How can a binder grip a helical surface where oily side chains lie right beside charged ones? Burying a leucine pays, but taking water from a glutamate costs energy unless a polar partner replaces it. The target, a helix-turn-helix transcriptional regulator from Pseudomonas (possibly one domain of it), poses this problem to a nanobody.

Target sequence: MKNNQCKAARALLGWSQTDLARESKASQRTIKNFEAGRVEPRQLTLLALIGAFERQGVVMLASGGVDFAAGRVEEGGEL

Starting nanobody: QVQLVESGGGLVQPGGSLRLSCAASGFTLRNHIVSWVRQAPGEGFEWVSSIFRGGYILDGDSAKGRFTTSRDDAKNTLYLQMSNLQPEDTGVYYCATDLGGYDLRSADSWGQGTQVTVSS

Modelled complex:
């Protein structure tokens, strides 16, 4: 995941960096530094960030963008 | 009944290869984050790799350049192709769903694991 994908995914969800920190359990300072391009997070941190977005139906595109997944997952099942 | 069943483990010499499988029943893998996790004897869990709902793959440091994760949606099965195996790769390999990041025990479902032993 690129730093600009992270910003875009937050924007799609209307999330602050603090909201992402709560949902991913990553520190807000790590998110801030990543989105500013100052730090490349560890892979386990990226797992946590992408996981938080995907639980809300937002996926990373190979093209370098983000979008809502087709067939968004509802609580307890498929769409 | 949600179930994950790992297979394909075994004894292999250093430099060898194995393909692990994780067959899922009771749910559709492509709708979840699905991960490979391993545990060496006497150690904690180590995250190996994950495949996300969109097919994006994220590898842990141990998997980069040696292991390939894939998912067959028609068979509802996750795979781990391991190559150039070394003794430090010895352990029990599990598949897990919806792993939440820093707490590797937080996954919603786990398989029972398959043993991989790398020894000369």
């Amino acid at each position: 995941m690129k730093n600009n994908q992270c910003k875009a995914a937050r924007a799609l969800l209307g999330w602050s960096q603090t909201d992402l920190a709560r949902e991913s359990k990553a520190s807000q300072r790590t998110i801030k530094n990543f989105e500013a391009g100052r730090v490349e997070p560890r892979q386990l941190t990226l797992l946590a960030l992408i996981g938080a977005f995907e639980r809300q139906g937002v996926v990373m595109l190979a093209s370098g963008g983000v979008d809502f997944a087709a067939g968004r997952v509802e609580e307890g099942g498929e769409l | 009944q949600v179930q994950l069943v790992e297979s394909g483990g075994g004894l292999v010499q250093p430099g060898g290869s194995l393909r692990l499988s994780c067959a899922a029943s009771g749910f559709t893998l492509r709708n979840h984050i699905v991960s490979w996790v391993r545990q060496a004897p006497g150690e904690g869990f180590e995250w190996v790799s994950s495949i996300f709902r969109g097919g994006y793959i994220l590898d842990g440091d141990s998997a980069k350049g040696r292991f390939t994760t894939s998912r067959d949606d028609a068979k509802n099965t996750l795979y781990l192709q391991m190559s150039n195996l070394q003794p430090e790769d010895t352990g029990v390999y599990y598949c897990a769903t919806d792993l939440g990041g820093y707490d590797l025990r937080s996954a919603d479902s786990w398989g029972q694991g398959t043993q991989v032993t790398v020894s000369s």

All structures and effects on binding here are a model's predictions, presumably reasonable but not measured. Numbering is sequential along each chain, not by an antibody scheme.

At the start, the binder's Trp47, Phe52 and Leu58 gather around target Leu47, its Arg53 meets target Glu54, and its Tyr102 lies against target Thr45. Each variant is built from and compared with the reference, the best design so far.

Is the variant with isoleucine in place of Gly100 and serine in place of Asp108, both in CDR3, predicted to be the better binder?

Result: No, it is predicted comparable, and the reference stays. Gly100 only grazes target Ala48 and Arg55, and isoleucine merely grazes Arg55, so the added bulk seems to find little to hold. Binder position 108 makes no steady contact either way.

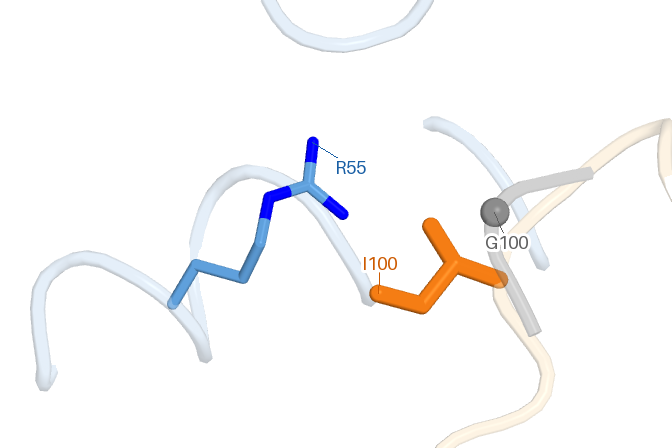
Isoleucine in place of Gly100 near target Arg55, with the old residue gray, the new one orange and target residues blue. In every panel, a dashed line is a polar contact in that particular model; the text goes by what most predictions agree on, which may be fewer bonds.

With isoleucine in place of both Arg53 (CDR2) and Gly101 (CDR3), is the variant expected to outperform the reference?

Result: No, it is expected to underperform. Ile53 keeps a hydrogen bond from its own backbone to target Glu54 but loses arginine's bond to that residue's backbone. Ile101 gains packing against target Leu47 and Ala48, while neighbouring binder Tyr102 loses target Leu44 and Thr45. Either substitution could be responsible.

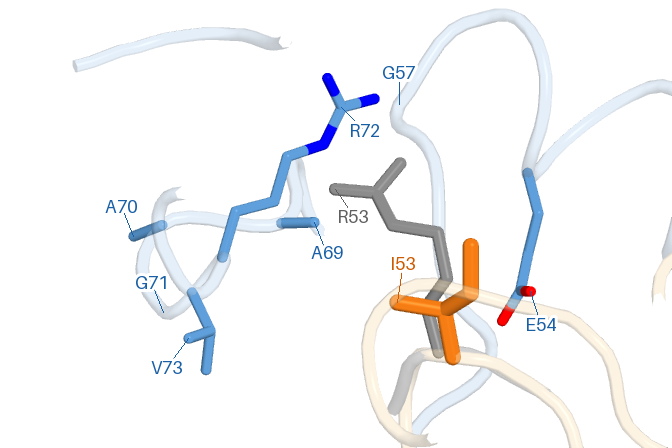
Isoleucine in place of Arg53, with target Glu54, Gly57, Ala69 and Arg72.

What verdict describes the predicted binding consequence of lysine in place of His32 (CDR1) and isoleucine in place of Leu99 (CDR3)?

Result: Improvement. Both substitutions enter the reference. Binder position 32 has no steady contact before or after, and Ile99 touches target Leu47 less than leucine does. However, the backbone of binder Gly100 gains a hydrogen bond to target Arg55, so the benefit may come from how the loop settles.

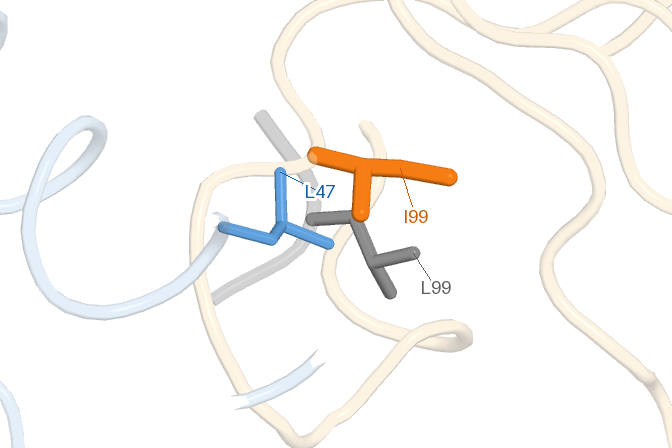
Isoleucine in place of Leu99, beside target Leu47.

Which is predicted to bind more tightly, the reference or the CDR2 variant with arginine in place of Phe52 and lysine in place of Arg53?

Result: The reference, by far. There, Phe52 rests on target Leu47, Ile50 and Glu54, and Arg53 forms a salt bridge with that glutamate. The variant cannot be placed reliably, so its contacts are unknown. Putting a charge on a largely oily patch is one plausible cause.

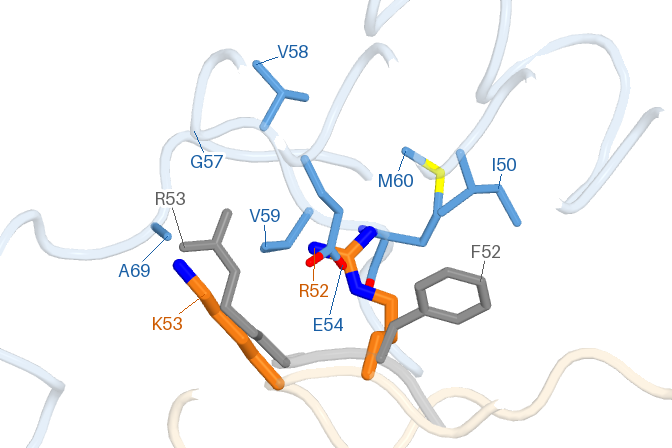
Arginine in place of Phe52 and lysine in place of Arg53, laid onto the reference pose near target Ile50, Glu54 and Val59.

Is a better binder predicted with leucine in place of Phe52 and phenylalanine in place of CDR3's Tyr102?

Result: No, it is predicted worse. Both new side chains keep their predecessors' packing partners, but Phe102 lacks the hydroxyl that bonds to target Thr45. Target Glu54 also loses its salt bridge with binder Arg53 and its contact with binder Ile33. The lost polar links may matter, though neither substitution is isolated.

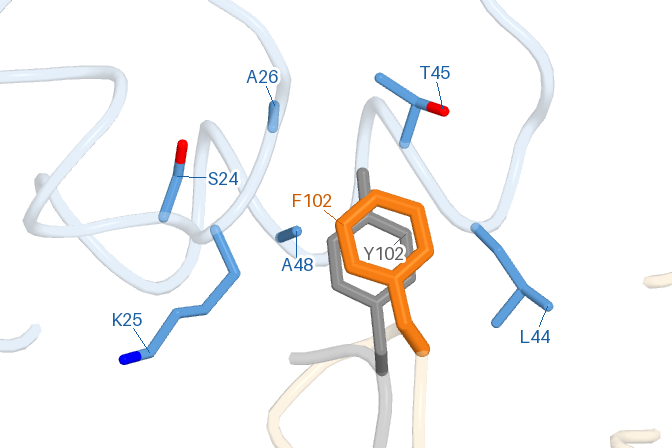
Phenylalanine in place of Tyr102, among target Lys25, Ala26, Leu44, Thr45 and Ala48.

Does the modelled variant outperform the reference with proline in place of Ile33 (CDR1), valine in place of Gly100 and asparagine in place of Tyr102?

Result: No, it underperforms in the model. Pro33 still touches target Glu54, while Val100 trades the hydrogen bond to target Arg55 for contact with target Gly51. Asn102 retains only target Leu44 from tyrosine's broad footprint, which probably contributes to the decline.

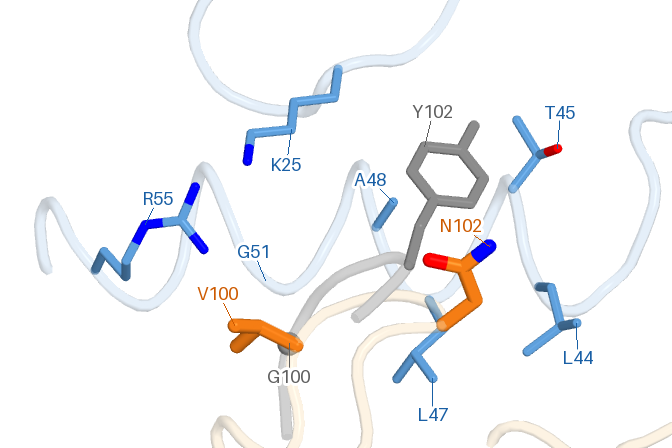
Asparagine in place of Tyr102 and valine in place of Gly100, with target Leu44, Thr45, Gly51 and Arg55.

What is the computed effect on binding of histidine in place of Tyr102?

Result: Decline. The predicted loss is large. Histidine keeps target Leu44 but gives up Lys25, Ala26, Ala48 and Thr45, and the binder also loses its salt bridge to target Glu54 and its bond to target Arg55. A smaller, more polar ring apparently cannot span this patch.

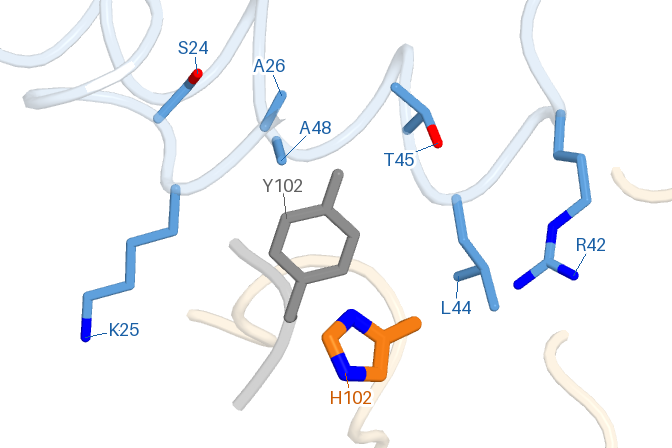
Histidine in place of Tyr102, near target Lys25, Ala26, Leu44 and Thr45.

Which is expected to bind more tightly, the reference or the variant with leucine in place of Tyr56 (CDR2), asparagine in place of Asp98 (CDR3) and serine in place of Asp108?

Result: The variant, and all three substitutions carry forward. Leu56 loses a hydrogen bond to the backbone of target Met1 but stays against Met1 and Met60, suitably nonpolar partners. Asn98 brushes target Leu79, where aspartate has no steady contact, and Ser108 remains uninvolved. Nearby, binder Arg53 gains target Val59, binder Leu58 gains target Ile50, and binder Gly54 bonds backbone to backbone with target Ala62. CDR2 seems better seated, though no single substitution can be credited.

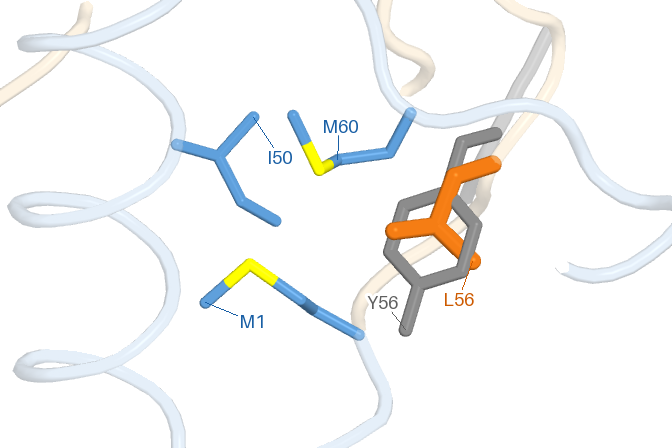
Leucine in place of Tyr56, with target Met1, Ile50 and Met60.

Is the variant with tyrosine in place of Phe52 and leucine in place of Asp59, both in CDR2, predicted to bind better?

Result: No, it is predicted worse. Tyr52 hydrogen-bonds to target Glu54 and the backbone of Met60 but leaves Leu47, and Leu59 loses a backbone bond to target Gln43. The binder shifts: its Asp61 gains a salt bridge with target Arg42, while its Arg53 loses hydrogen bonds to target Glu54. The new polar contacts apparently fail to repay those displaced.

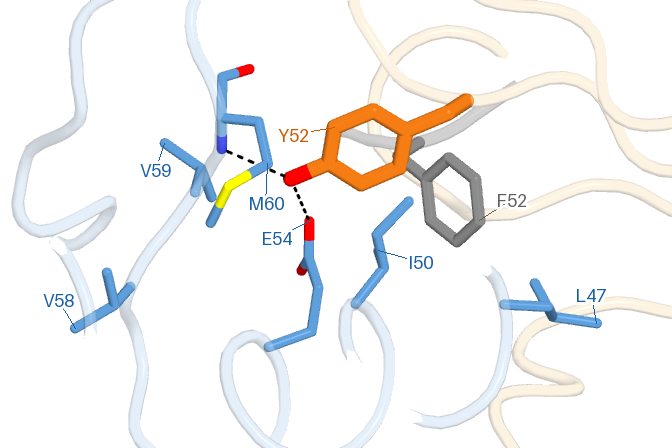
Tyrosine in place of Phe52, with target Leu47, Ile50, Glu54 and Met60.

Is the variant with tryptophan in place of Phe52 expected to outperform the reference?

Result: No, it is expected to underperform badly. Tryptophan touches the same target residues, Leu47, Ile50 and Glu54, while the backbone of binder Arg53 loses its bond to that glutamate. The larger ring may crowd the loop, but the contacts alone do not explain so large a drop.

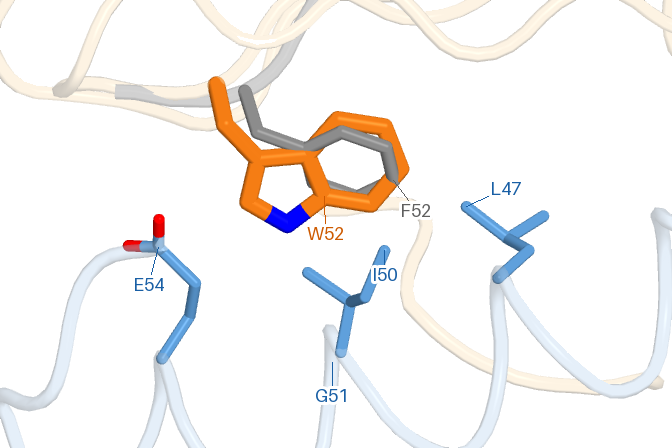
Tryptophan in place of Phe52, against target Leu47, Ile50, Gly51 and Glu54.

Which word sums up the predicted binding effect of alanine in place of Arg53 and phenylalanine in place of Gly54 in CDR2?

Result: Decline, and a steep one. Ala53 scarcely reaches target Glu54, losing the salt bridge and hydrogen bonds. Binder Phe54 exchanges the backbone bond with target Ala62 for packing against Val59. The nanobody moves, and its Leu56 leaves target Met1 and Met60. Both the lost charge and the added bulk could contribute.

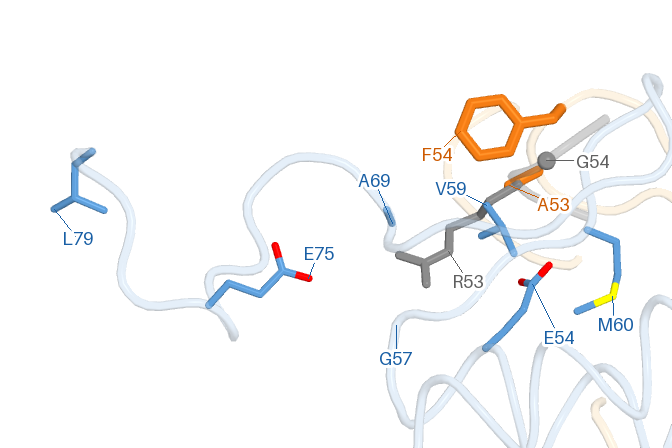
Alanine in place of Arg53 and phenylalanine in place of Gly54, with target Glu54, Val59 and Met60.

Which binds more tightly in the model, the reference or the variant with valine in place of Asn98?

Result: The reference, by a wide predicted margin. The variant finds no dependable position on the target. Asn98 only brushes target Leu79, so its contacts do not explain this; a branched, nonpolar residue may disturb the shape of CDR3.

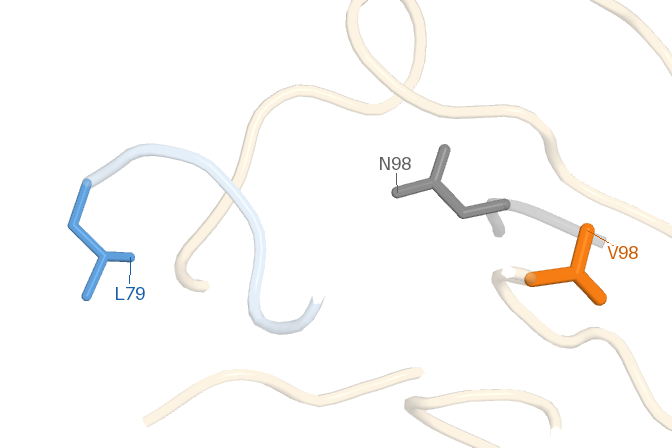
Valine in place of Asn98, near target Leu79.

Is binding predicted to be better with threonine in place of Ile33 and valine in place of Gly101?

Result: No, it is predicted far worse. Thr33 turns packing against target Glu54 into a hydrogen bond, and Val101 presses on target Leu44, Leu47 and Ala48, which glycine only skims. Binder Tyr102 swaps its bond to target Thr45 for one to the backbone of Lys25, and binder Gly100 loses its bond to target Arg55. The Thr45 bond also vanishes in the Ile101 variant, suggesting that bulk here displaces the tyrosine.

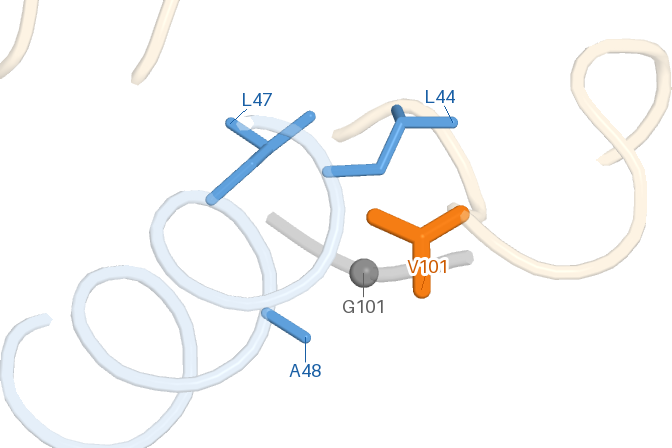
Valine in place of Gly101, with target Leu44, Leu47 and Ala48.

With glycine in place of Tyr102, does the variant outperform the reference in predicted binding?

Result: No, it falls far short. Without the side chain, all steady contact at this position disappears, including the bond to target Thr45. Binder Asp59 and Lys64 also release target Gln43, so tyrosine probably steadies the interface beyond its own patch.

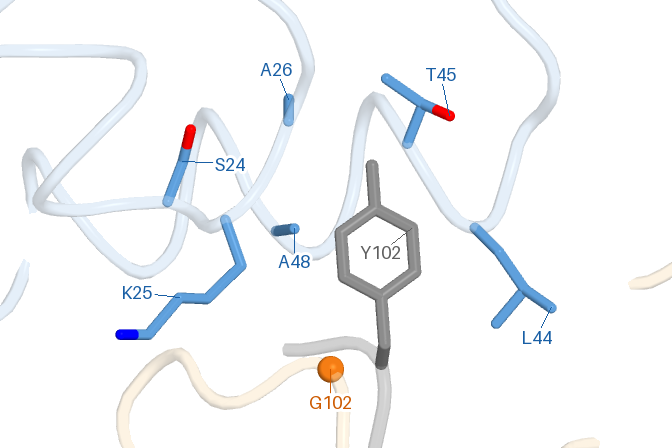
Glycine in place of Tyr102, facing target Lys25, Ala26, Leu44, Thr45 and Ala48.

What is the expected binding consequence of tryptophan in place of Gly54 and valine in place of Gly100?

Result: Decline. The expected drop is large. Binder Trp54 lies against target Glu54, Val59 and Ala69, and Val100 against target Lys25 and Arg55, but each loses its glycine's backbone hydrogen bond. The pose changes, and binder Ile33 and Arg53 lose packing against target Glu54. The larger side chains may fit only by unseating their neighbours.

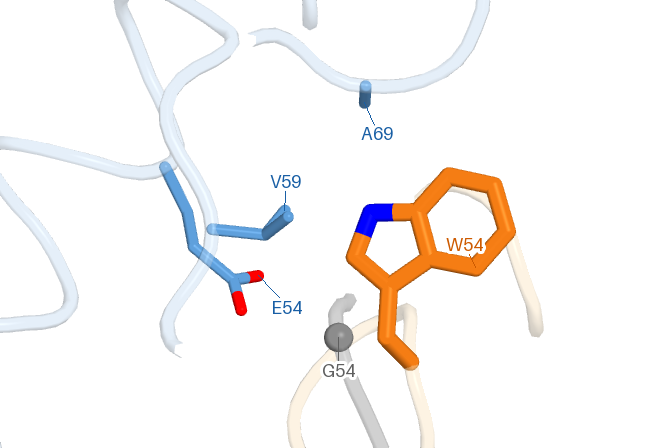
Tryptophan in place of Gly54 near target Glu54, Val59 and Ala69, with the old binder laid onto the new pose.

Which is computed to bind more tightly, the reference or the variant with alanine in place of Gly54?

Result: The variant, which becomes the reference. Alanine nestles against target Val59 and Leu61. The backbone bond to target Ala62 goes, as do the bond from binder Arg53's backbone to target Glu54 and binder Lys64's contact with target Gln43. A methyl group seems to suit this nonpolar strand well enough to compensate, whereas the rings tried here may be too large.

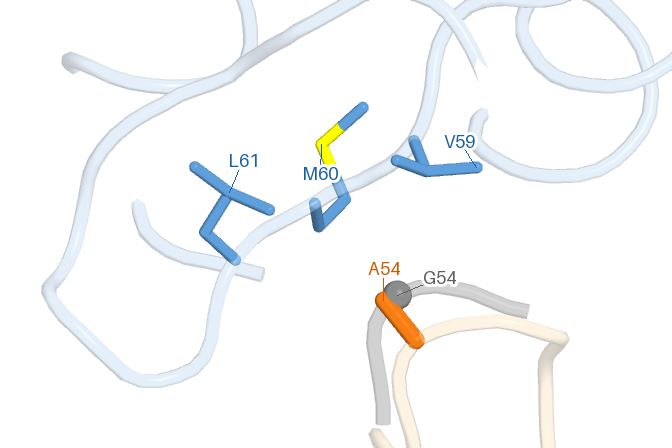
Alanine in place of Gly54, beside target Val59, Met60 and Leu61.

Is the variant with alanine in place of Arg53, as its only substitution, predicted to be the better binder?

Result: No, it is predicted far worse. Arginine supplies a salt bridge to target Glu54, a hydrogen bond to its backbone and packing against target Val59; alanine hardly reaches either residue. This isolates the value of the side chain, probably both its length and its charge.

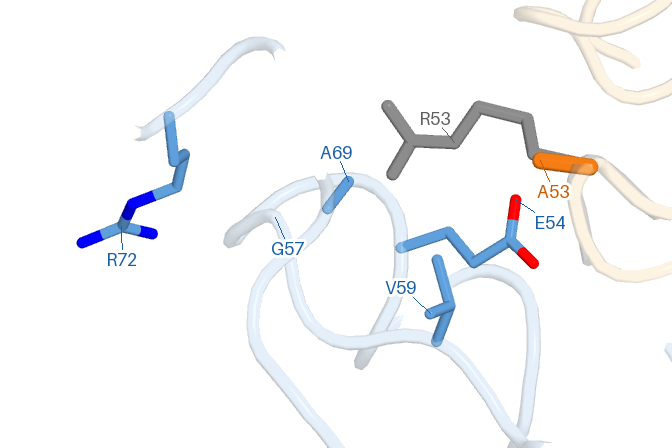
Alanine in place of Arg53, with target Glu54, Gly57 and Val59.

Is the variant with asparagine in place of Arg53 and serine in place of Asn98 expected to outperform the reference?

Result: No, it is expected to do much worse, and the model cannot place it with confidence. In the reference, Arg53 pairs with target Glu54, while Asn98 has no steady contact. Short, neutral asparagine cannot form that salt bridge, but both binder positions are sensitive on their own, so the cause remains open.

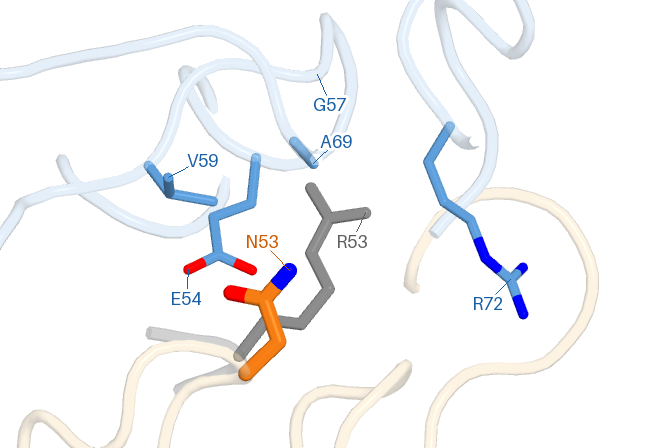
Asparagine in place of Arg53, laid onto the reference pose near target Glu54, Gly57 and Val59.

The best design overall is the variant that introduces alanine in place of Gly54, also carrying Lys32, Leu56, Asn98, Ile99 and Ser108. It is predicted to bind far better than the starting nanobody, with a confidently modelled interface.

Final nanobody: QVQLVESGGGLVQPGGSLRLSCAASGFTLRNKIVSWVRQAPGEGFEWVSSIFRAGLILDGDSAKGRFTTSRDDAKNTLYLQMSNLQPEDTGVYYCATNIGGYDLRSASSWGQGTQVTVSS

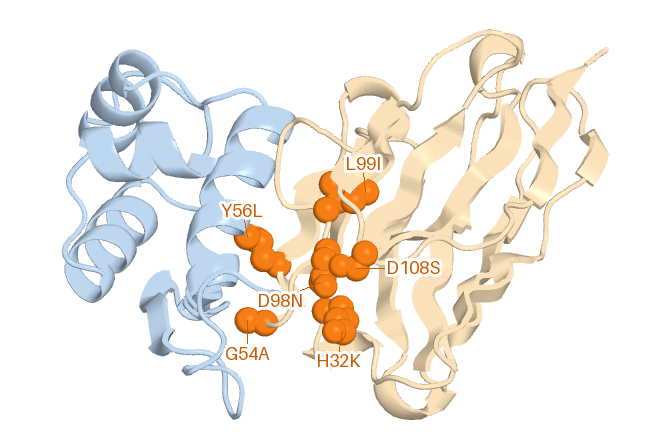
The final complex, with the target pale blue, the binder pale orange and side chains that differ from the start as orange spheres.

The predictions favor a binder that covers the target's oily helix while pairing the polar groups beside it. Binder Trp47, Phe52 and Leu58 supply the cover around target Leu47, with phenylalanine preferred at 52. Binder position 53 calls for arginine to meet target Glu54, and position 102 for tyrosine, whose ring packs broadly and whose hydroxyl reaches target Thr45. Small Ala54 and nonpolar Leu56 on the binder suit the target strand from Val59 to Leu61.

In CDR3, the predictions favor keeping Asn98, a small residue at 101 and the backbone bond from Gly100 to target Arg55. They disfavor shortening binder Arg53 or Tyr102, enlarging Phe52 and placing valine at 98. Less certainly, since the evidence comes from combined substitutions, they also disfavor a charge at binder position 52, large rings at 54 and branched side chains at 101.